Changes to an antibody Fv against a Chryseobacterium endonuclease domain-containing protein

Target, possibly one domain of the protein: MIKKKRKLGILSEVLFWKQVRNRNFHHIDFDKQRIFGNYIVDFYVKSLGLVVEIDGESHDSKQEYDLERAKFLENLGLKIFRITDFDVKQNLSVAMNALENFIIEHWSS

Starting Fv, numbered sequentially along each chain: VH: EVQLQQSGPELVKPGASVKISCKTSGYTSILDYMYWVKQSLGKSLEWIGGNNVKLGGTTYKQFFKGKATLTVDKSSSTAYMELRSLTSEDSAVYYCARNIRTKSGRDLFWGQGTSVTVSS VL: DIVMTQSQKFMSTSVGDRVSVTCKSSQNIGNNVAWYQQKPGQSPKALIYSASNRFSGVPDHFTGSGSGTDFTLTISNVQSADLAEYFCQQTLLLPETFGGGTKLEIK

This is the structural model for those sequences.
């Protein structure tokens, strides 16, 4: 019973993956489409416990689902970084810098 | 503060191996990675490979797979590059470089270089 | 691998001049370019990251520009201490390849 968020921008997932695949992002290993319980996350960094999500669309029914999903992942000790489909497509270098800042803020030392 | 101190010059015979060290000091960030560069006399810089010093994971340029082995000793804050089966084509200056992202900003440091001379 | 091309191997200039060192990538790399200065007998020194941002301590007469495939390092009011070889590097994909270098000389 795995529920997957409907994706509006498969291009944005490809663009982000090209930035992080093969340890291209600070020599950190990213996984795609990792499963936690009943959820599939877009990207996962095992060495950090970091989830990266590309958000494309918001619906009222999806807001409740998204809150339950986020709580579940956070209860596993995972930290979630969210970027929009628009930012990945239009401002990718800014989005990647924001990811750097998020990592620094939450894993300093 | 981060400083990179490389081991001294090596004069070696063809077929031998050499292990170059690169000792770091000061802070390490989670976004702290090191790479190695070859510079033959009168030639450009060649990226060899790199790793994240805290999280591990190593990537090599295809040409250098099997030639170079990169390791890190976290307890001594020292990175190593071993070059094997040396030939005259391996004679060069080898640099370590460290790219660090911290709360205070971004820094990139280079070691002083290690000369490797392969001669019979 | 992404190829970085610096078509000018040598450039001659005079103190006080403005010079531009160019670099072209074999594919679109956005702003993922770094620039380095290497003086004779020394290790490279980082100048610019992300095409246009200076590293700490780099004088403001070094200016980076460009995006996509065409990148420029501009040195305004050239000083004798700026006589060096300059390299670009793409930082988008591993391996992070370098350009062939441009040697800046004084007439």

All structures and effects described here come from computational prediction, not measurement.

1. Isoleucine goes in place of heavy-chain Tyr33, which lies in CDR-H1 against target His26 and His27. The change is predicted to improve binding, and this mutant becomes the parent. Isoleucine keeps both contacts, while heavy-chain Thr58 and Thr59 gain hydrogen bonds to target Arg23 and His27. The smaller side chain may let CDR-H2 settle differently.

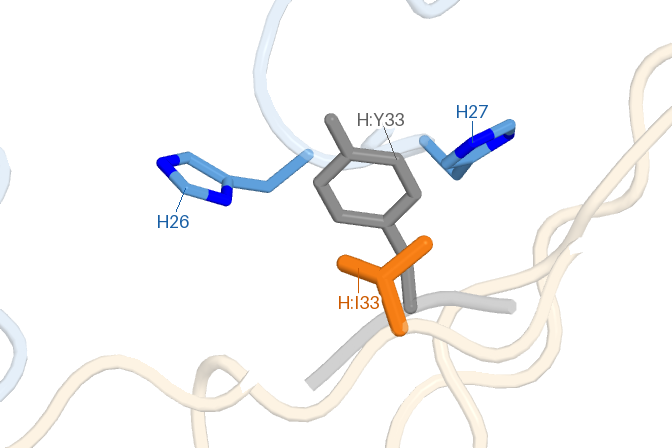
Heavy-chain Tyr33 (old side chain, gray) becomes isoleucine (new, orange) beside His26 and His27 (target, blue). These views use one predicted model apiece and draw its polar contacts as dashes; the text counts only contacts that most of the models share.

2. This mutant has leucine in place of heavy-chain Thr28, which makes no lasting target contact, and glutamine in place of heavy-chain Leu31, which meets target His26, Glu100, Ile103 and Ile104. The predicted effect is strongly negative, so the parent stays. No reliable binding geometry emerges. Polar glutamine may suit the two isoleucines poorly, though neither change is tested alone.

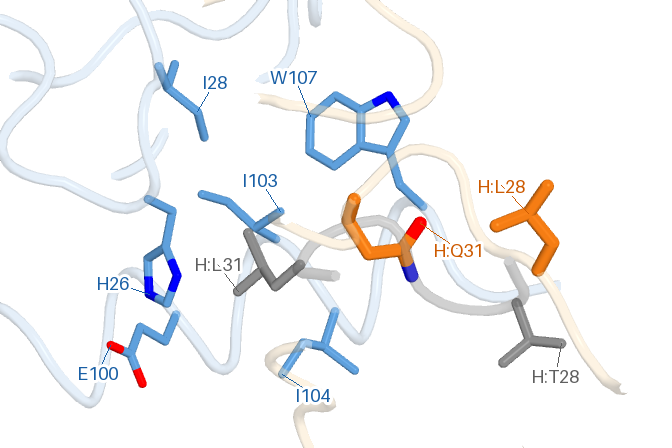
Heavy-chain Gln31 and Leu28, overlaid on the parent's pose, with target His26, Ile103 and Ile104.

3. Valine goes in place of heavy-chain Leu31, and tyrosine in place of light-chain Leu94, a CDR-L3 residue touching target Asn24 and His27. The pair is predicted to impair binding and is dropped. Tyrosine adds contact with target Arg23 and a hydrogen bond to His27, but valine no longer reaches Glu100 or Ile103, and heavy-chain Arg106 loses its salt bridge to Glu100. Shortening position 31 may cost more than tyrosine supplies.

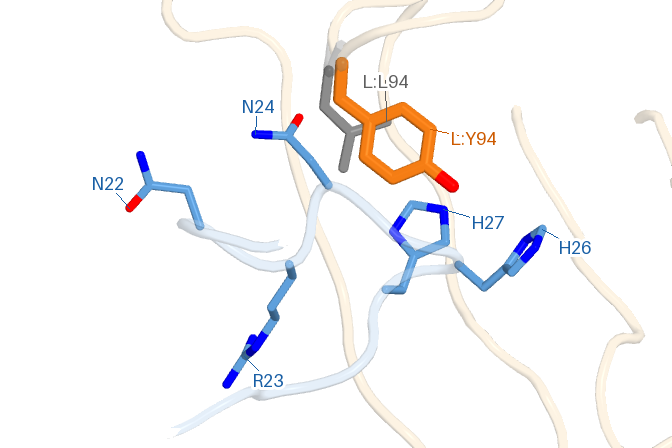
Light-chain Leu94 becomes tyrosine near target Arg23, Asn24 and His27.

4. Alanine goes in place of both light-chain Phe55, which has no persistent target contact, and light-chain Leu94, beside target Asn24 and His27. The predicted effect is positive, making this the new parent. Ala94 hydrogen-bonds to Asn24 backbone to backbone and leaves His27, against which heavy-chain Thr59 now rests. Ala55 makes no steady contact. Extra room at 94 is a plausible cause, but the changes are not separated.

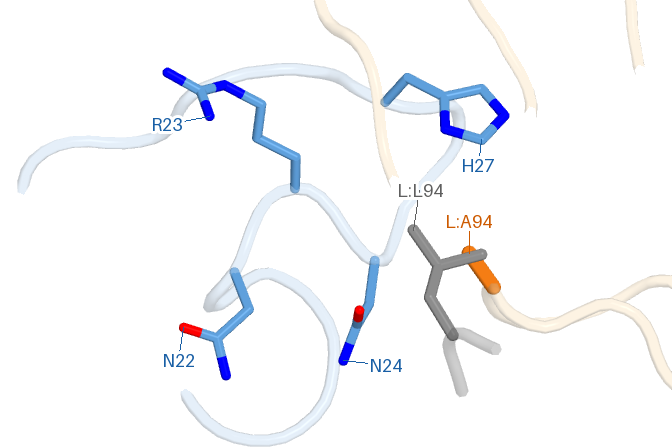
Light-chain Leu94 becomes alanine near target Asn24 and His27.

5. Valine goes in place of light-chain Asn28, which only grazes target Ser93 from CDR-L1. Predicted binding is essentially unchanged, and the parent is retained. Valine makes equally faint contact, suggesting that this peripheral position contributes little.

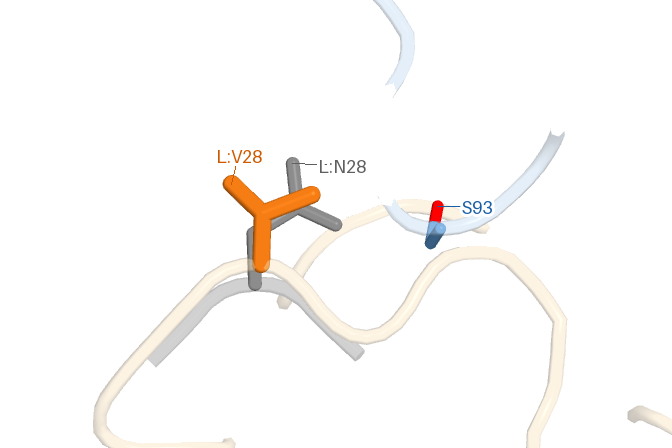
Light-chain Asn28 becomes valine beside target Ser93.

6. The changes are lysine in place of heavy-chain Ser29, which has no regular target contact, and aspartate in place of light-chain Asn32, which hydrogen-bonds to target Asn97. Together they are predicted to impair binding severely and are discarded. Lys29 finds no partner, Asp32 sits close to target Glu100, and light-chain positions 31 and 32 both lose their bonds to Asn97. Repulsion between the carboxylates is a likely contributor, though lysine's share is unknown.

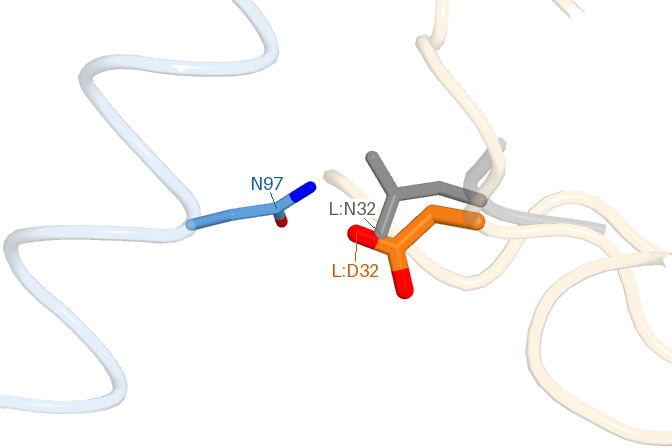
Light-chain Asn32 becomes aspartate near target Asn97.

7. Glutamine goes in place of light-chain Ala55, still without a target partner, and isoleucine in place of light-chain Leu93, which rests on target Gln19 and Asn24. The predicted effect is neutral, and neither is kept. Gln55 engages nothing consistently, and isoleucine preserves both contacts, as might be expected of a similarly sized hydrophobic residue.

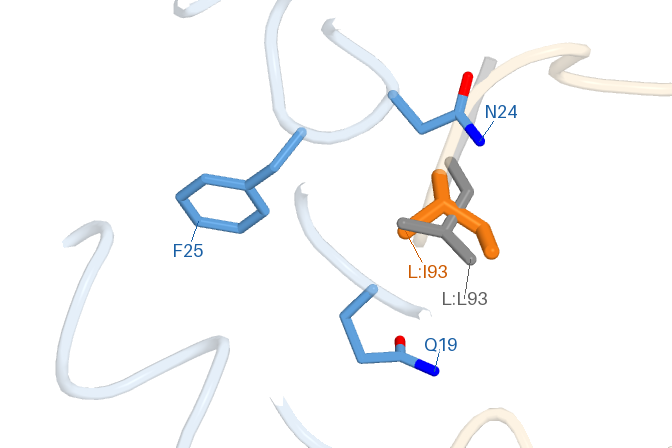
Light-chain Leu93 becomes isoleucine near target Gln19, Asn24 and Phe25.

8. Serine goes in place of light-chain Leu92, which brushes target Gln19, Asn24, Phe25 and Met96. Little difference in binding is predicted, so the parent stands. Serine gives up these marginal contacts, which apparently count for little.

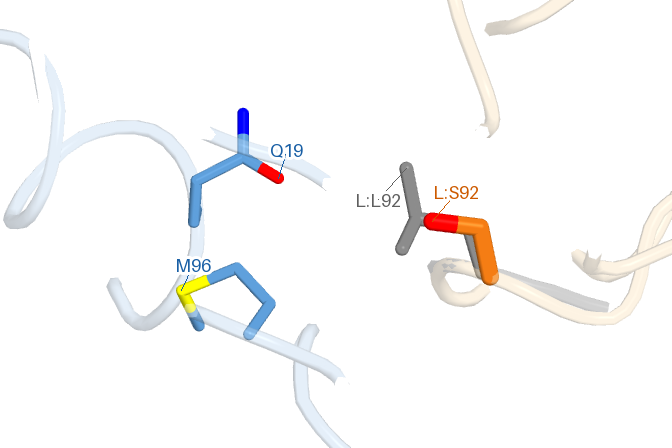
Light-chain Leu92 becomes serine near target Gln19 and Met96.

9. This mutant has alanine in place of heavy-chain Gly57, in faint contact with target Arg23 and His27, and in place of heavy-chain Thr102, just within reach of target Ile104. The predicted effect is negative, and both are left behind. Ala57 presses against His27 and Ala102 remains marginal, while heavy-chain Leu31 and Ile33 lose contact with target Glu100 and His26, respectively. The methyl added at 57 may shift the fit, although either change could be responsible.

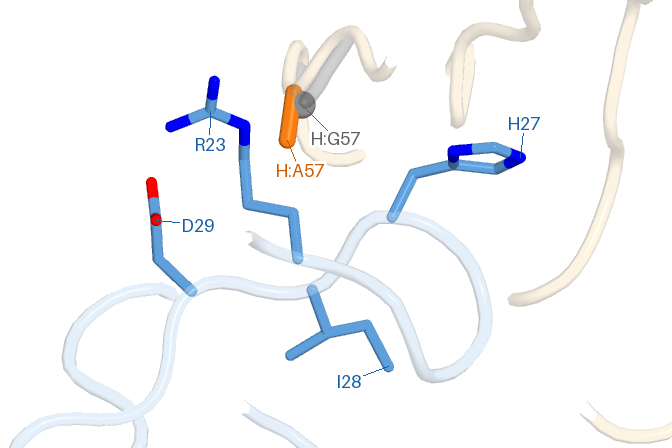
Heavy-chain Gly57 becomes alanine near target Arg23 and His27.

10. Histidine goes in place of heavy-chain Leu55, which lies against target Ile28 and Leu48, and asparagine in place of heavy-chain Arg101, which touches target His26 and forms a salt bridge with Glu100. A large negative effect is predicted, and the parent remains. The complex cannot be modelled with confidence. Losing a hydrophobic contact, a charge pair or both could account for this.

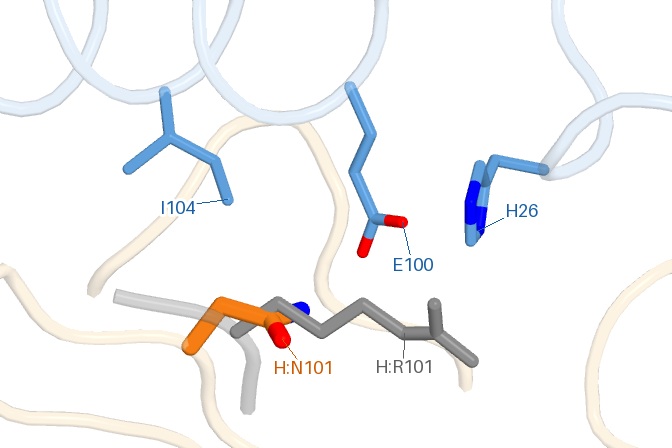
Heavy-chain Arg101 becomes asparagine near target His26, Glu100 and Ile104.

11. Serine goes in place of heavy-chain Leu31, next to target Ile103 and Ile104, and aspartate in place of heavy-chain Gly50, which skims target His27. This mutant is predicted to impair binding greatly and is set aside. Its placement on the target is uncertain. Serine probably leaves the hydrophobic patch uncovered, and aspartate may bury a charge where there is little room.

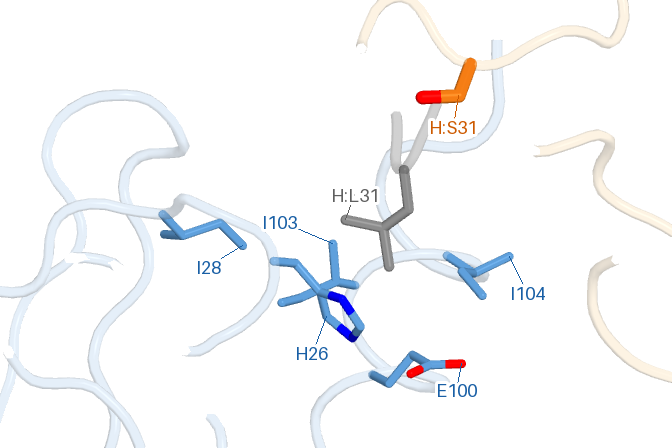
Heavy-chain Ser31, overlaid on the parent's pose, with target His26, Ile103 and Ile104.

12. Isoleucine goes in place of heavy-chain Leu31, on that same patch, and tyrosine in place of light-chain Ala94, which contacts target Asn24. The predicted effect is sharply negative, and the parent is kept. Isoleucine retains all of leucine's partners. Tyrosine reaches target Arg23 and His27, but heavy-chain Thr59 loses contacts with both, and the salt bridge from heavy-chain Arg106 disappears. Crowding by tyrosine is plausible, though isoleucine's branching could also matter.

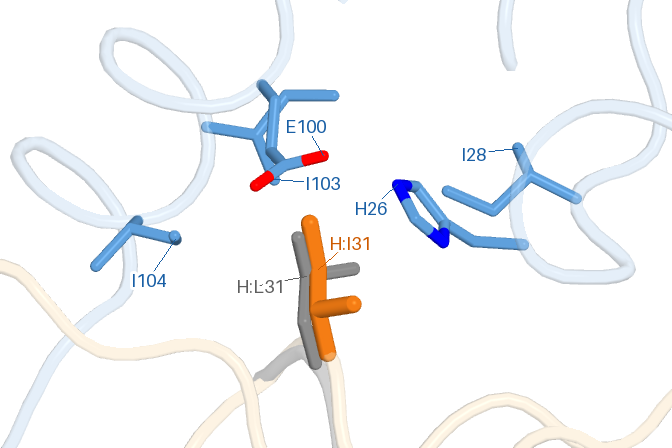
Heavy-chain Leu31 becomes isoleucine near target His26, Glu100, Ile103 and Ile104.

13. Leucine goes in place of heavy-chain Ile33, beside target His26 and His27, and tyrosine in place of heavy-chain Arg106, the CDR-H3 residue salt-bridged to target Glu100. The combination is predicted to improve binding and becomes the parent. Leu33 touches only His26, Tyr106 hydrogen-bonds to Glu100, and light-chain Leu93 gains contact with target Phe25. With heavy-chain Arg101 already pairing with Glu100, a neutral donor may suffice at 106. The contacts do not show which change helps.

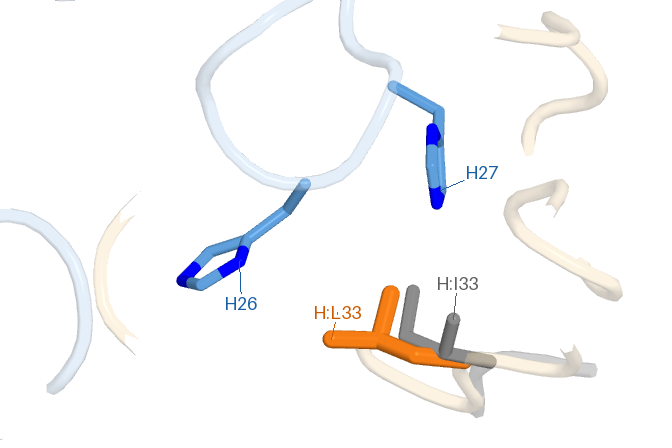
Heavy-chain Ile33 becomes leucine near target His26 and His27.

14. Lysine goes in place of light-chain Leu93, which now meets target Gln19, Asn24 and Phe25. The predicted effect is strongly negative, leaving the parent unchanged. Lysine keeps only the Asn24 contact, and heavy-chain Arg101 loses a hydrogen bond to target His26. A positive charge may be unwelcome at this partly hydrophobic spot near target Lys18.

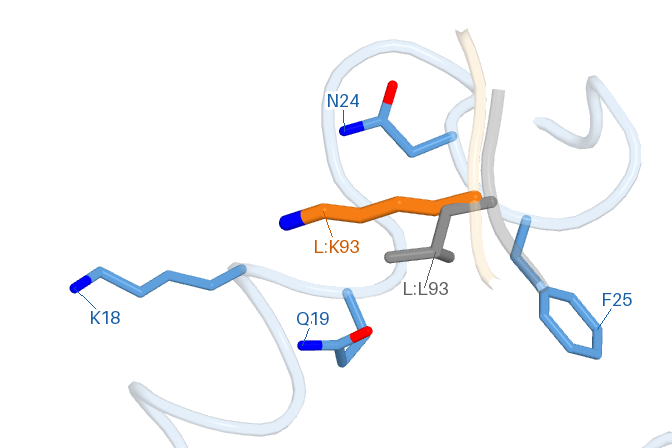
Light-chain Leu93 becomes lysine near target Lys18, Gln19, Asn24 and Phe25.

15. Isoleucine goes in place of the same light-chain Leu93, this time alone. No appreciable effect on binding is predicted, and leucine stays. Isoleucine also touches only target Asn24, so lysine's penalty probably reflects its charge more than the loss of Gln19 and Phe25.

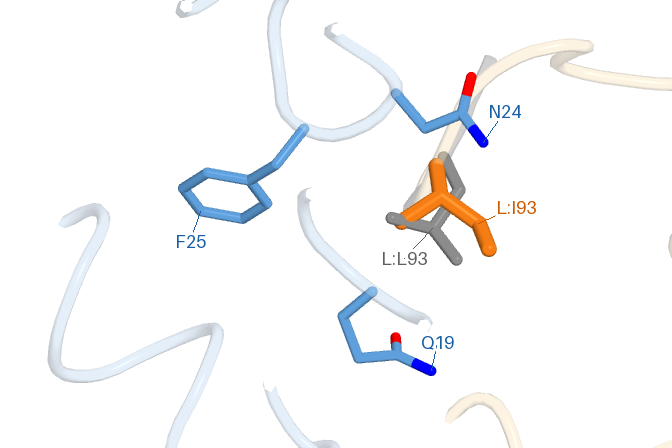
Light-chain Leu93 becomes isoleucine beside target Gln19, Asn24 and Phe25.

16. Glutamine goes in place of light-chain Ala94, whose backbone bonds to that of target Asn24. The change is predicted to impair binding markedly and is not adopted. Glutamine hydrogen-bonds to target His27 and the Arg23 backbone, while heavy-chain Thr59 loses its bond to that backbone and heavy-chain Asn52 no longer lies against His27. Like tyrosine, it seems to compete with CDR-H2 for the same target loop.

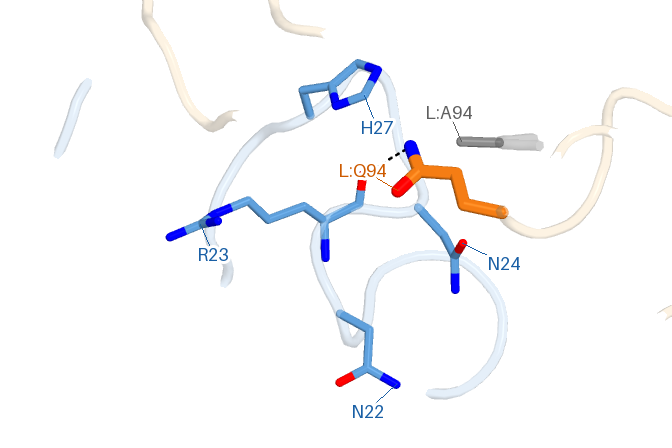
Light-chain Ala94 becomes glutamine near target Arg23, Asn24 and His27.

Mutant 13 is the best overall, with a confidently modelled interface and predicted binding far better than at the start. It carries heavy-chain Leu33 and Tyr106 and light-chain Ala55 and Ala94.

Final Fv: VH: EVQLQQSGPELVKPGASVKISCKTSGYTSILDLMYWVKQSLGKSLEWIGGNNVKLGGTTYKQFFKGKATLTVDKSSSTAYMELRSLTSEDSAVYYCARNIRTKSGYDLFWGQGTSVTVSS VL: DIVMTQSQKFMSTSVGDRVSVTCKSSQNIGNNVAWYQQKPGQSPKALIYSASNRASGVPDHFTGSGSGTDFTLTISNVQSADLAEYFCQQTLLAPETFGGGTKLEIK

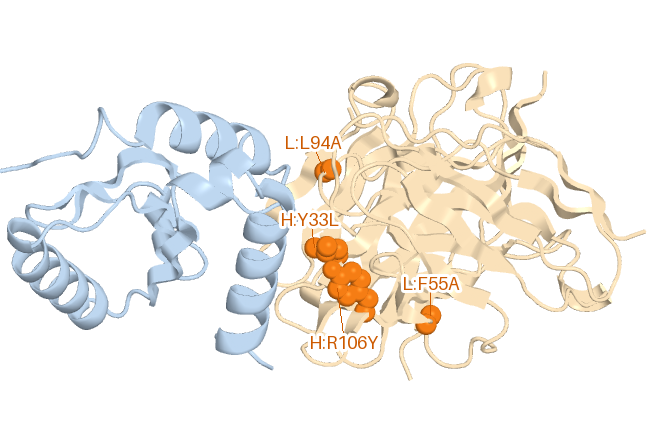
The final complex, with the target pale blue, the binder pale orange and side chains that differ from the start as orange spheres.

Against this target, the predictions favor hydrophobic cover from heavy-chain Ile30, Leu31 and Leu55 over target Ile28, Leu48, Ile103, Ile104 and Trp107. Every mutant replacing Leu31 fares worse, although each carries a second change. Near target Glu100 and Asn97, they favor a positive charge at heavy-chain 101 and neutral hydrogen-bond donors at heavy-chain 106 and light-chain 31 and 32.

Along the target loop from Arg23 to His27, the favored arrangement is an aliphatic residue at heavy-chain 33, leucine or isoleucine at light-chain 93 and a small residue at light-chain 94, leaving heavy-chain Asn52 and Thr59 room to hydrogen-bond. Light-chain 28, 55 and 92 appear tolerant. The predictions argue against lysine at light-chain 93 and glutamine at 94. Less certainly, because the changes come in pairs, they disfavor tyrosine at light-chain 94, an acid near target Glu100, polar residues on the hydrophobic patch and side chains at heavy-chain Gly50 or Gly57.